# Nanobody changes at the interface with Streptomyces protein-disulfide isomerase

Target, protein-disulfide isomerase from Streptomyces: MSDSTAAQTEGRPVLDIWYELQCPDCRTALDDVHTLRARYGDRLELRLRHFPLAKHKHAFAAAQAAEEAAAQGQGWSYVEAVLDRVGELERGGEALLVEIARGLGLDADEFETALIDGRHILIVDADQAEGKAIGVTGTPTYVIDGERLDGGRSQDGLRERIEAVVDRLLG

Starting nanobody, numbered sequentially rather than by an antibody scheme: QLQLVESGGGLVQAGGSLRLSCTASGSYDAIGWFRQGPGKEREFVAYITGYRGSTYYADSVKGRFTISRDNAKNTLYLQMNSLKSEDTAVYYCAADTGLRYWYFDVWGKGTRVTVSS

This is the structural model for those sequences.
């Protein structure tokens, strides 16, 4: 089986970011994505990968919600809006997810339907399965050039560690 | 389908100012400016996020360029001050409309800026 991904990523590193929306540390991860985008532009490819943690009651539904928001053209905006209210998600559940979509002007009726009919389950499951297969156990987890990076107890310095790897790969 | 139309490019003397505009026909997650100078690779200039309106700049333009937008007109601006000859480039408006990838997937046709000595 040919690996078309290898040809596409030749000479440009790919940073995978395993995340979920009921994790407060993941808010810092998305702020760091914007800083990395500004610094590296097209020289670094960034990919968001779903990894809903089993301990977070609403993380799987929130991942599906993010996919529906993306289908409606505001995936990043939705992810940021949910993480801004991450402390409310345990209590607010799916009602909060729909409220946020409505506040962004998304089609709330279609959004509610998407949370029920399972249309996004397979993409979330596939990401989670891949993350488990490569050893992801928590969020946020960054993977670049086969190296896993996470913040442990603190997000301070994690972006700088990522930048050090990227700079080494770009030479 | 989202379309981006730039305007405002032209010839300007070093030290001068110029404002670029980009009108978008729809929504996006982020929108910004890239540029490509003669014989150079395309490089990032600045972008603004759709939800928070947070702004990000390349180091080479910080303090000289300001990105802003008018949501009522769905129009993005790049105010370029203290222009230098190395700012000579075709400037492209670009938008990111997806979740999963860092990818400015919609591009305008560009507007040329020439900074003369």
């Amino acid at each position: 089986m040919s690996d078309s991904t290898a040809a596409q990523t030749e000479g440009r590193p790919v940073l995978d970011i395993w995340y979920e929306l009921q994790c407060p540390d993941c808010r810092t991860a998305l702020d760091d994505v914007h800083t990395l985008r500004a610094r590296y532009g097209d020289r670094l490819e960034l990919r968001l990968r779903h990894f809903p943690l089993a301990k977070h009651k609403h993380a799987f539904a929130a991942a599906q919600a993010a996919e529906e928001a993306a289908a409606q053209g505001q995936g990043w905006s939705y992810v940021e809006a949910v993480l801004d209210r991450v402390g409310e998600l345990e209590r607010g559940g799916e009602a909060l997810l729909v409220e946020i979509a409505r506040g962004l002007g998304l089609d709330a009726d279609e959004f509610e339907t998407a949370l029920i009919d399972g249309r996004h389950i397979l993409i979330v499951d596939a990401d989670q399965a891949e993350g488990k297969a490569i050893g992801v156990t928590g969020t946020p987890t960054y993977v670049i050039d086969g190296e896993r990076l996470d913040g442990g107890r603190s997000q301070d310095g994690l972006r700088e560690r990522i930048e050090a790897v990227v700079d080494r790969l770009l030479g | 389908q989202l379309q981006l139309v730039e305007s405002g490019g032209g010839l300007v003397q070093a030290g001068g100012s110029l404002r670029l505009s980009c009108t978008a026909s729809g929504s996006y997650d982020a929108i910004g400016w890239f540029r490509q100078g003669p014989g150079k690779e395309r490089e990032f200039v600045a972008y603004i996020t759709g939800y928070r309106g947070s702004t990000y700049y390349a180091d080479s333009v910080k303090g000289r360029f300001t990105i802003s937008r008018d949501n009522a007109k769905n129009t993005l601006y790049l105010q370029m001050n203290s222009l230098k000859s190395e700012d000579t480039a075709v400037y492209y408006c670009a938008a990111d409309t997806g979740l999963r990838y860092w990818y400015f997937d919609v591009w305008g046709k560009g507007t040329r800026v020439t900074v003369s000595s």

All structures and effects on binding come from computation, not experiment.

## Trial 1: G50S/Y101I

G50S/Y101I is predicted to improve binding and becomes the running best. Binder Y101 rests against target R47, whereas the branched isoleucine also meets E45. Position 50 only grazes target S77 before and after. The added packing may help, but neither change is tested alone.

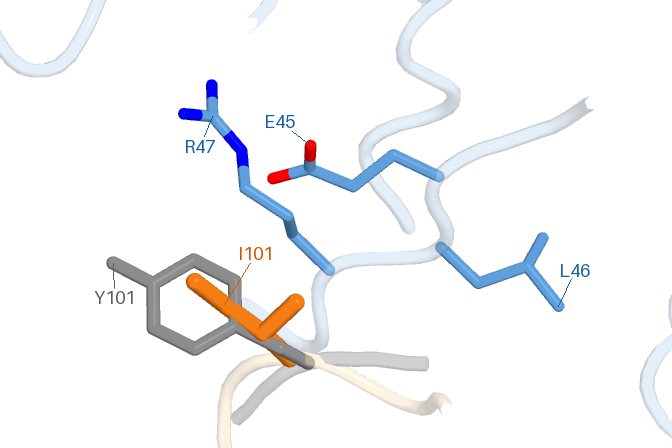
Y101I beside target E45, L46 and R47, with the old side chain gray, the new one orange and target residues blue. Throughout, dashed lines are the polar contacts of just the one model drawn; a bond that most other predictions lack is treated as absent in the text.

## Trial 2: D29H/T49R

D29H/T49R is predicted to bind worse than the running best. Binder D29 lies against target Q74 and W76 and hydrogen-bonds to S77 and the W76 and S77 backbone, while T49 merely brushes target H34 and E80. The variant cannot be placed reliably, but histidine may suit this helix start less well than a small, negative hydrogen-bond acceptor.

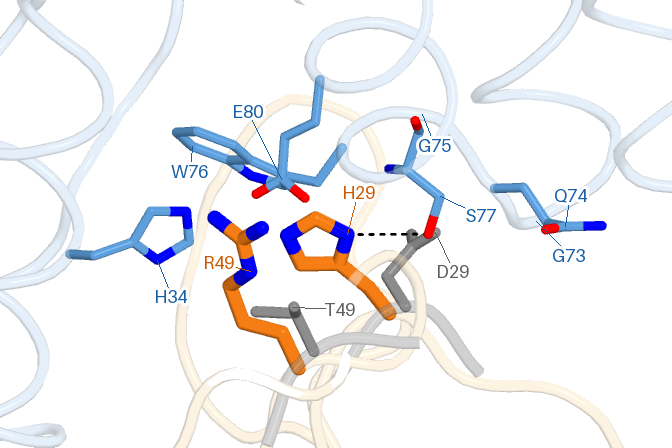
D29H/T49R with target H34, G73 through S77, and E80.

## Trial 3: Y47K/W102V

Y47K/W102V is predicted to be deleterious. Binder Y47 hydrogen-bonds to target H34 and touches R37. Binder W102 sits among target H34, R37, L46 and W76, with a backbone bond to L46. Removing both rings plausibly leaves this patch underfilled, although the new arrangement is uncertain.

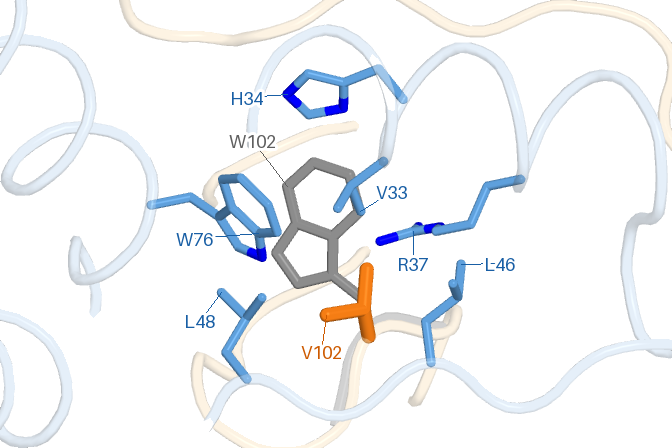
W102V with target H34, R37, L46 and W76.

## Trial 4: R52Y/G98Y

R52Y/G98Y is predicted to impair binding severely. Tyrosine cannot reproduce the salt bridges from binder R52 to target D31 and D84, and a ring may not fit where binder G98 skims target W76. Without a dependable pose, both explanations are tentative.

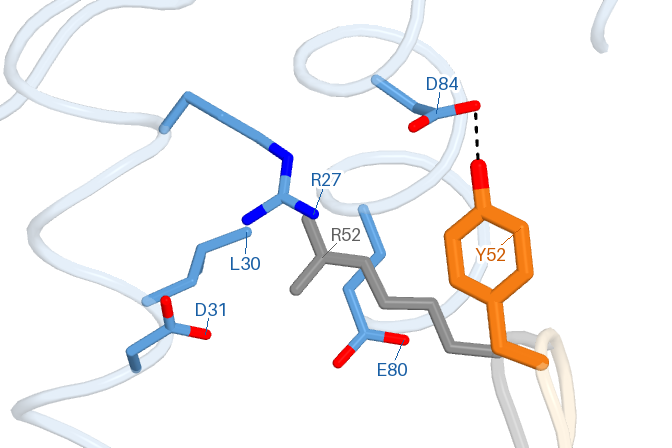
R52Y with target R27, D31, E80 and D84.

## Trial 5: D29W/D96Y

With D29W/D96Y, the nanobody is predicted to bind worse. Binder W29 still touches target W76 but loses the aspartate's hydrogen bonds, and Y96 gives up the salt bridge to target R37. A new backbone hydrogen bond from binder W102 to that arginine apparently does not compensate.

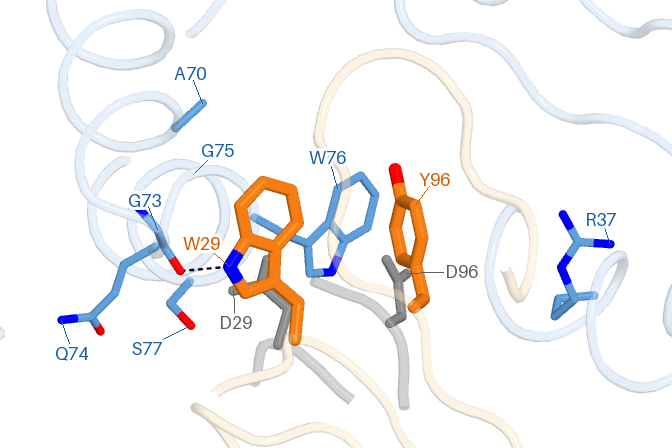
D29W/D96Y with target R37, Q74, W76 and S77.

## Trial 6: D29L/R52Y

D29L/R52Y is predicted to be strongly deleterious. Leucine approximates aspartate's shape but cannot accept its hydrogen bonds around target S77, and tyrosine lacks the charge that pairs with target D31 and D84. These losses may add up, though the variant's contacts are unresolved.

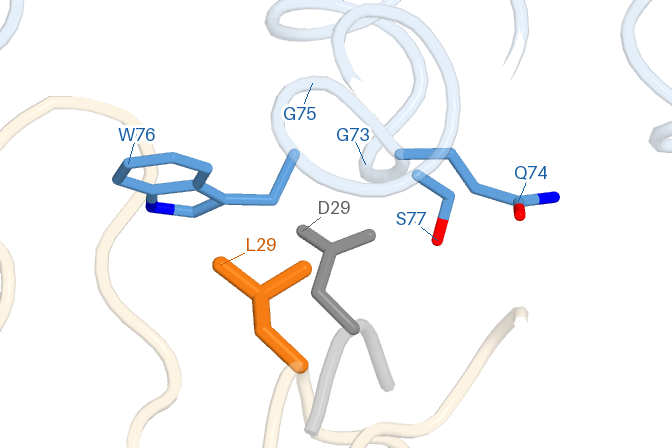
D29L with target G73 through S77.

## Trial 7: D29V/F104Q

The D29V/F104Q variant is predicted to bind far worse. No reliable pose emerges, but the changes remove both the carboxylate facing target W76 and S77 and the ring lying against target R37. Either loss could contribute.

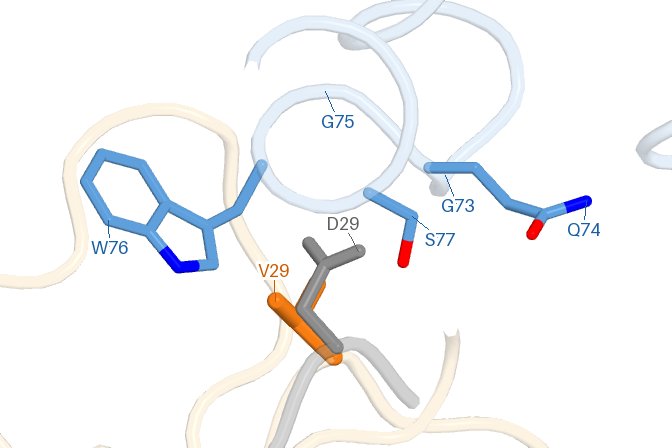
D29V with target G73 through S77.

## Trial 8: R52H/R100D

R52H/R100D is predicted to impair binding greatly. Binder R100 forms salt bridges with target E67 and D127, touches I123 and pairs with the L48 backbone. Aspartate reverses its charge, while the mostly neutral H52 is unlikely to keep the bridges to target D31 and D84. This electrostatic explanation is inferred from the old contacts, since the new ones are uncertain.

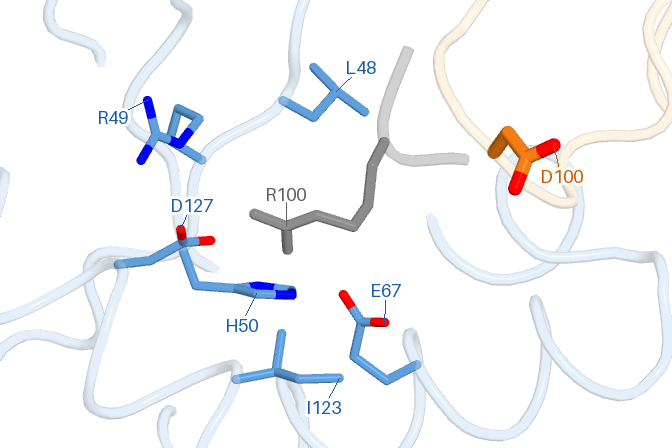
R100D, overlaid on the earlier design's pose, with target L48, E67, I123 and D127.

## Trial 9: Y51F/R100K

Y51F/R100K is predicted to be deleterious. Binder Y51 nestles against target S77, E80, A81 and L104. The changes preserve its ring and the charge at position 100, yet the variant has no well-defined placement. The tyrosine hydroxyl, or arginine's reach and hydrogen-bond geometry, may therefore matter.

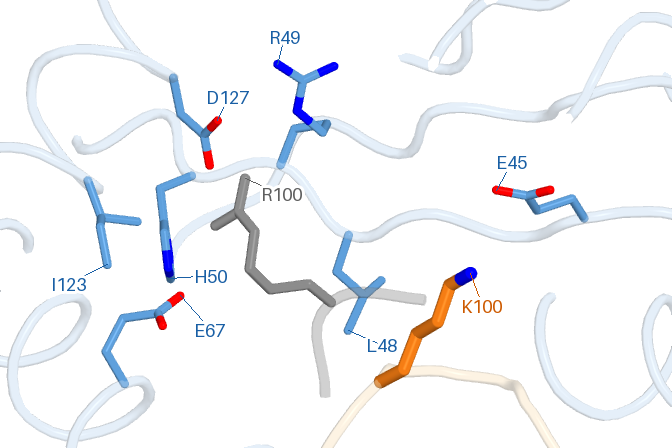
R100K, overlaid on the earlier design's pose, with target L48, E67 and D127.

## Trial 10: Y51E/Y103F

Together, Y51E/Y103F are predicted to impair binding sharply. Binder Y103 has no persistent target contact, which suggests position 51 as the cause: glutamate removes the ring and could bring negative charge near target E80 and D84. The variant's pose is too uncertain to confirm this.

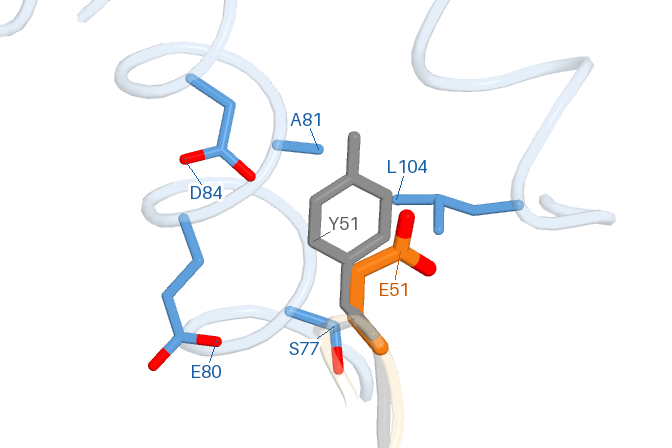
Y51E with target S77, E80, A81, D84 and L104.

## Trial 11: S50G/R100N

S50G/R100N is predicted to bind worse. Binder position 50, marginal beside target S77, returns to its starting glycine. The likelier cost is that short, neutral asparagine cannot form salt bridges with target E67 and D127, although the variant cannot be positioned with confidence.

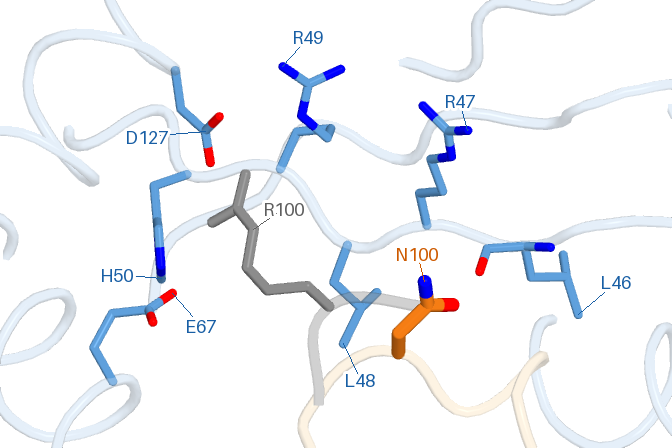
R100N with target L48, R49, E67 and D127.

## Trial 12: I101G/Y103G

I101G/Y103G is predicted to be roughly neutral, so G50S/Y101I remains the running best. Binder G101 only skims target E45, L46 and R47, and position 103 stays unengaged. Binder D96 gains a hydrogen bond to target W76, while W102 loses its packing against target R37. Neither removed side chain seems essential in this arrangement.

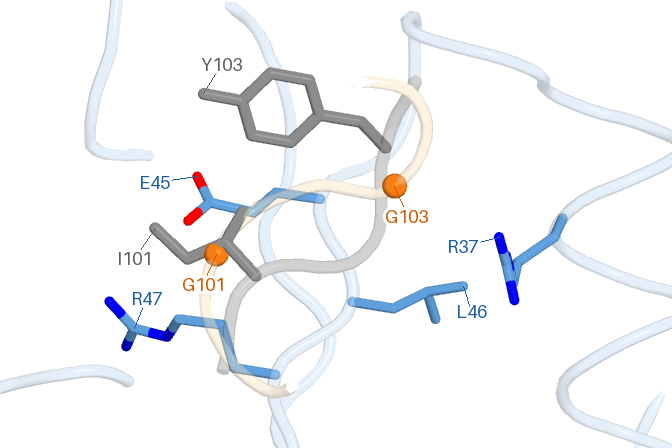
I101G/Y103G with target R37, E45, L46 and R47.

## Trial 13: W102G/Y103R

W102G/Y103R is predicted to bind far better and becomes the running best. The tryptophan's contacts disappear, but binder G102 and R103 both make backbone hydrogen bonds to target R12, and R103 leans on target E45.

Elsewhere, binder S27 meets target G73, R52 gains a salt bridge to target E80, and G98 pairs with the target W76 backbone. Binder L99 leaves target A66, and R100 loses both its bridge to target E67 and its proximity to the like-charged R49. Glycine's flexibility may let the loop settle differently, as valine in trial 3 perhaps cannot, but its effect is not separable from that of Y103R.

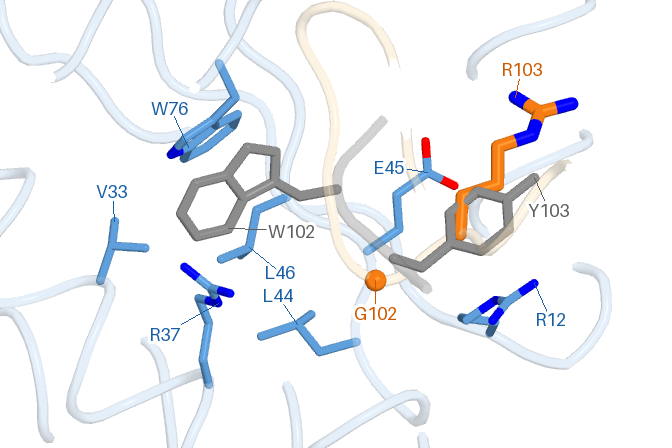
W102G/Y103R with target R12, R37, E45, L46 and W76.

## Trial 14: S27N/D96E

S27N/D96E is predicted to be beneficial and is carried forward. Binder N27 keeps serine's contacts with target G73 and Q74 and adds a hydrogen bond to the Q72 backbone. Binder D96 has no stable partner by this stage, and E96 restores the salt bridge to target R37. Longer reach may explain both gains. Binder R52 also meets target H34 and I101 meets target L48, while R103 loses its backbone bond to target R12.

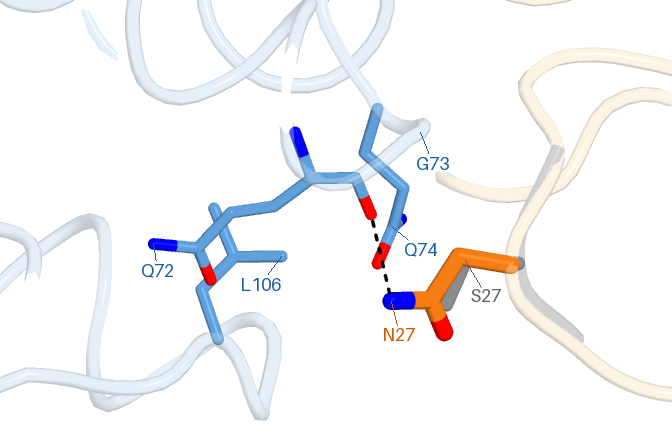
S27N with target Q72, G73, Q74 and L106.

## Trial 15: D29P/S50I

Relative to the running best, D29P/S50I is predicted to bind far worse. Binder P29 still touches target W76 but loses the hydrogen bonds to G75, W76 and S77, probably the main cost. Binder I50 finds no lasting contact, and new packing between binder Y51 and target D84 appears insufficient to compensate.

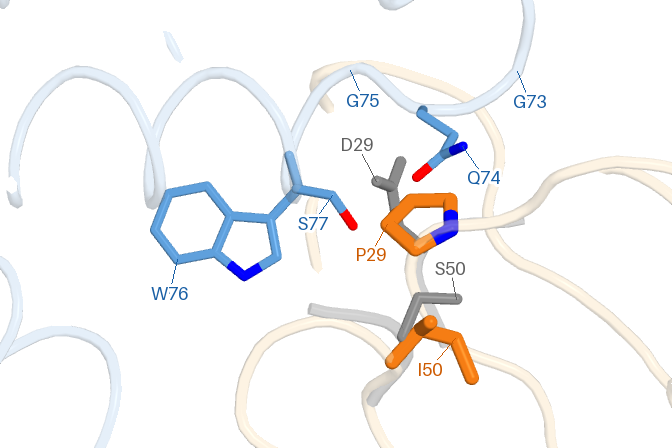
D29P/S50I with target G73 through S77.

## Final design: S27N/G50S/D96E/Y101I/W102G/Y103R

The overall best comes from trial 14. It has a confidently modelled interface and is predicted to bind far better than the starting nanobody.

Final sequence: QLQLVESGGGLVQAGGSLRLSCTASGNYDAIGWFRQGPGKEREFVAYITSYRGSTYYADSVKGRFTISRDNAKNTLYLQMNSLKSEDTAVYYCAAETGLRIGRFDVWGKGTRVTVSS

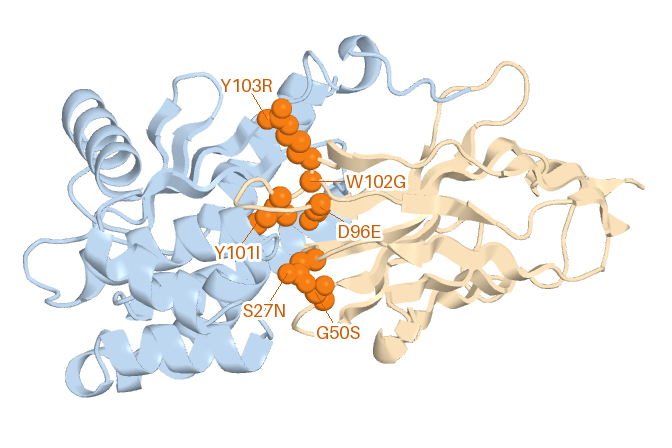
The final complex, with the target pale blue, the binder pale orange and side chains that differ from the start as orange spheres.

## What the predictions favor

Along the target helix that begins near G75, the predictions favor a small hydrogen-bond acceptor at binder position 29 (aspartate), tyrosine at 51 against target A81 and L104, and arginine at 52 paired with target E80 and D84. Binder N27 reaches the target Q72 backbone, and a long acidic side chain at 96 complements target R37.

In the binder's long loop, hydrophobic L99 and I101 pack around target L48 and pair with the backbone of its strand. I101 finally occupies much of the former W102 site, suggesting a shifted loop. Flexible G102 bonds to target R12, and binder R100 and R103 both pair with target E45.

The predictions disfavor replacing binder D29, Y51, R52 or R100: every variant that does so is predicted to bind worse, though always alongside a second change. Hydrophobic residues at 29, acids at 51 or 100, and loss of the positive charge at 52 appear best avoided.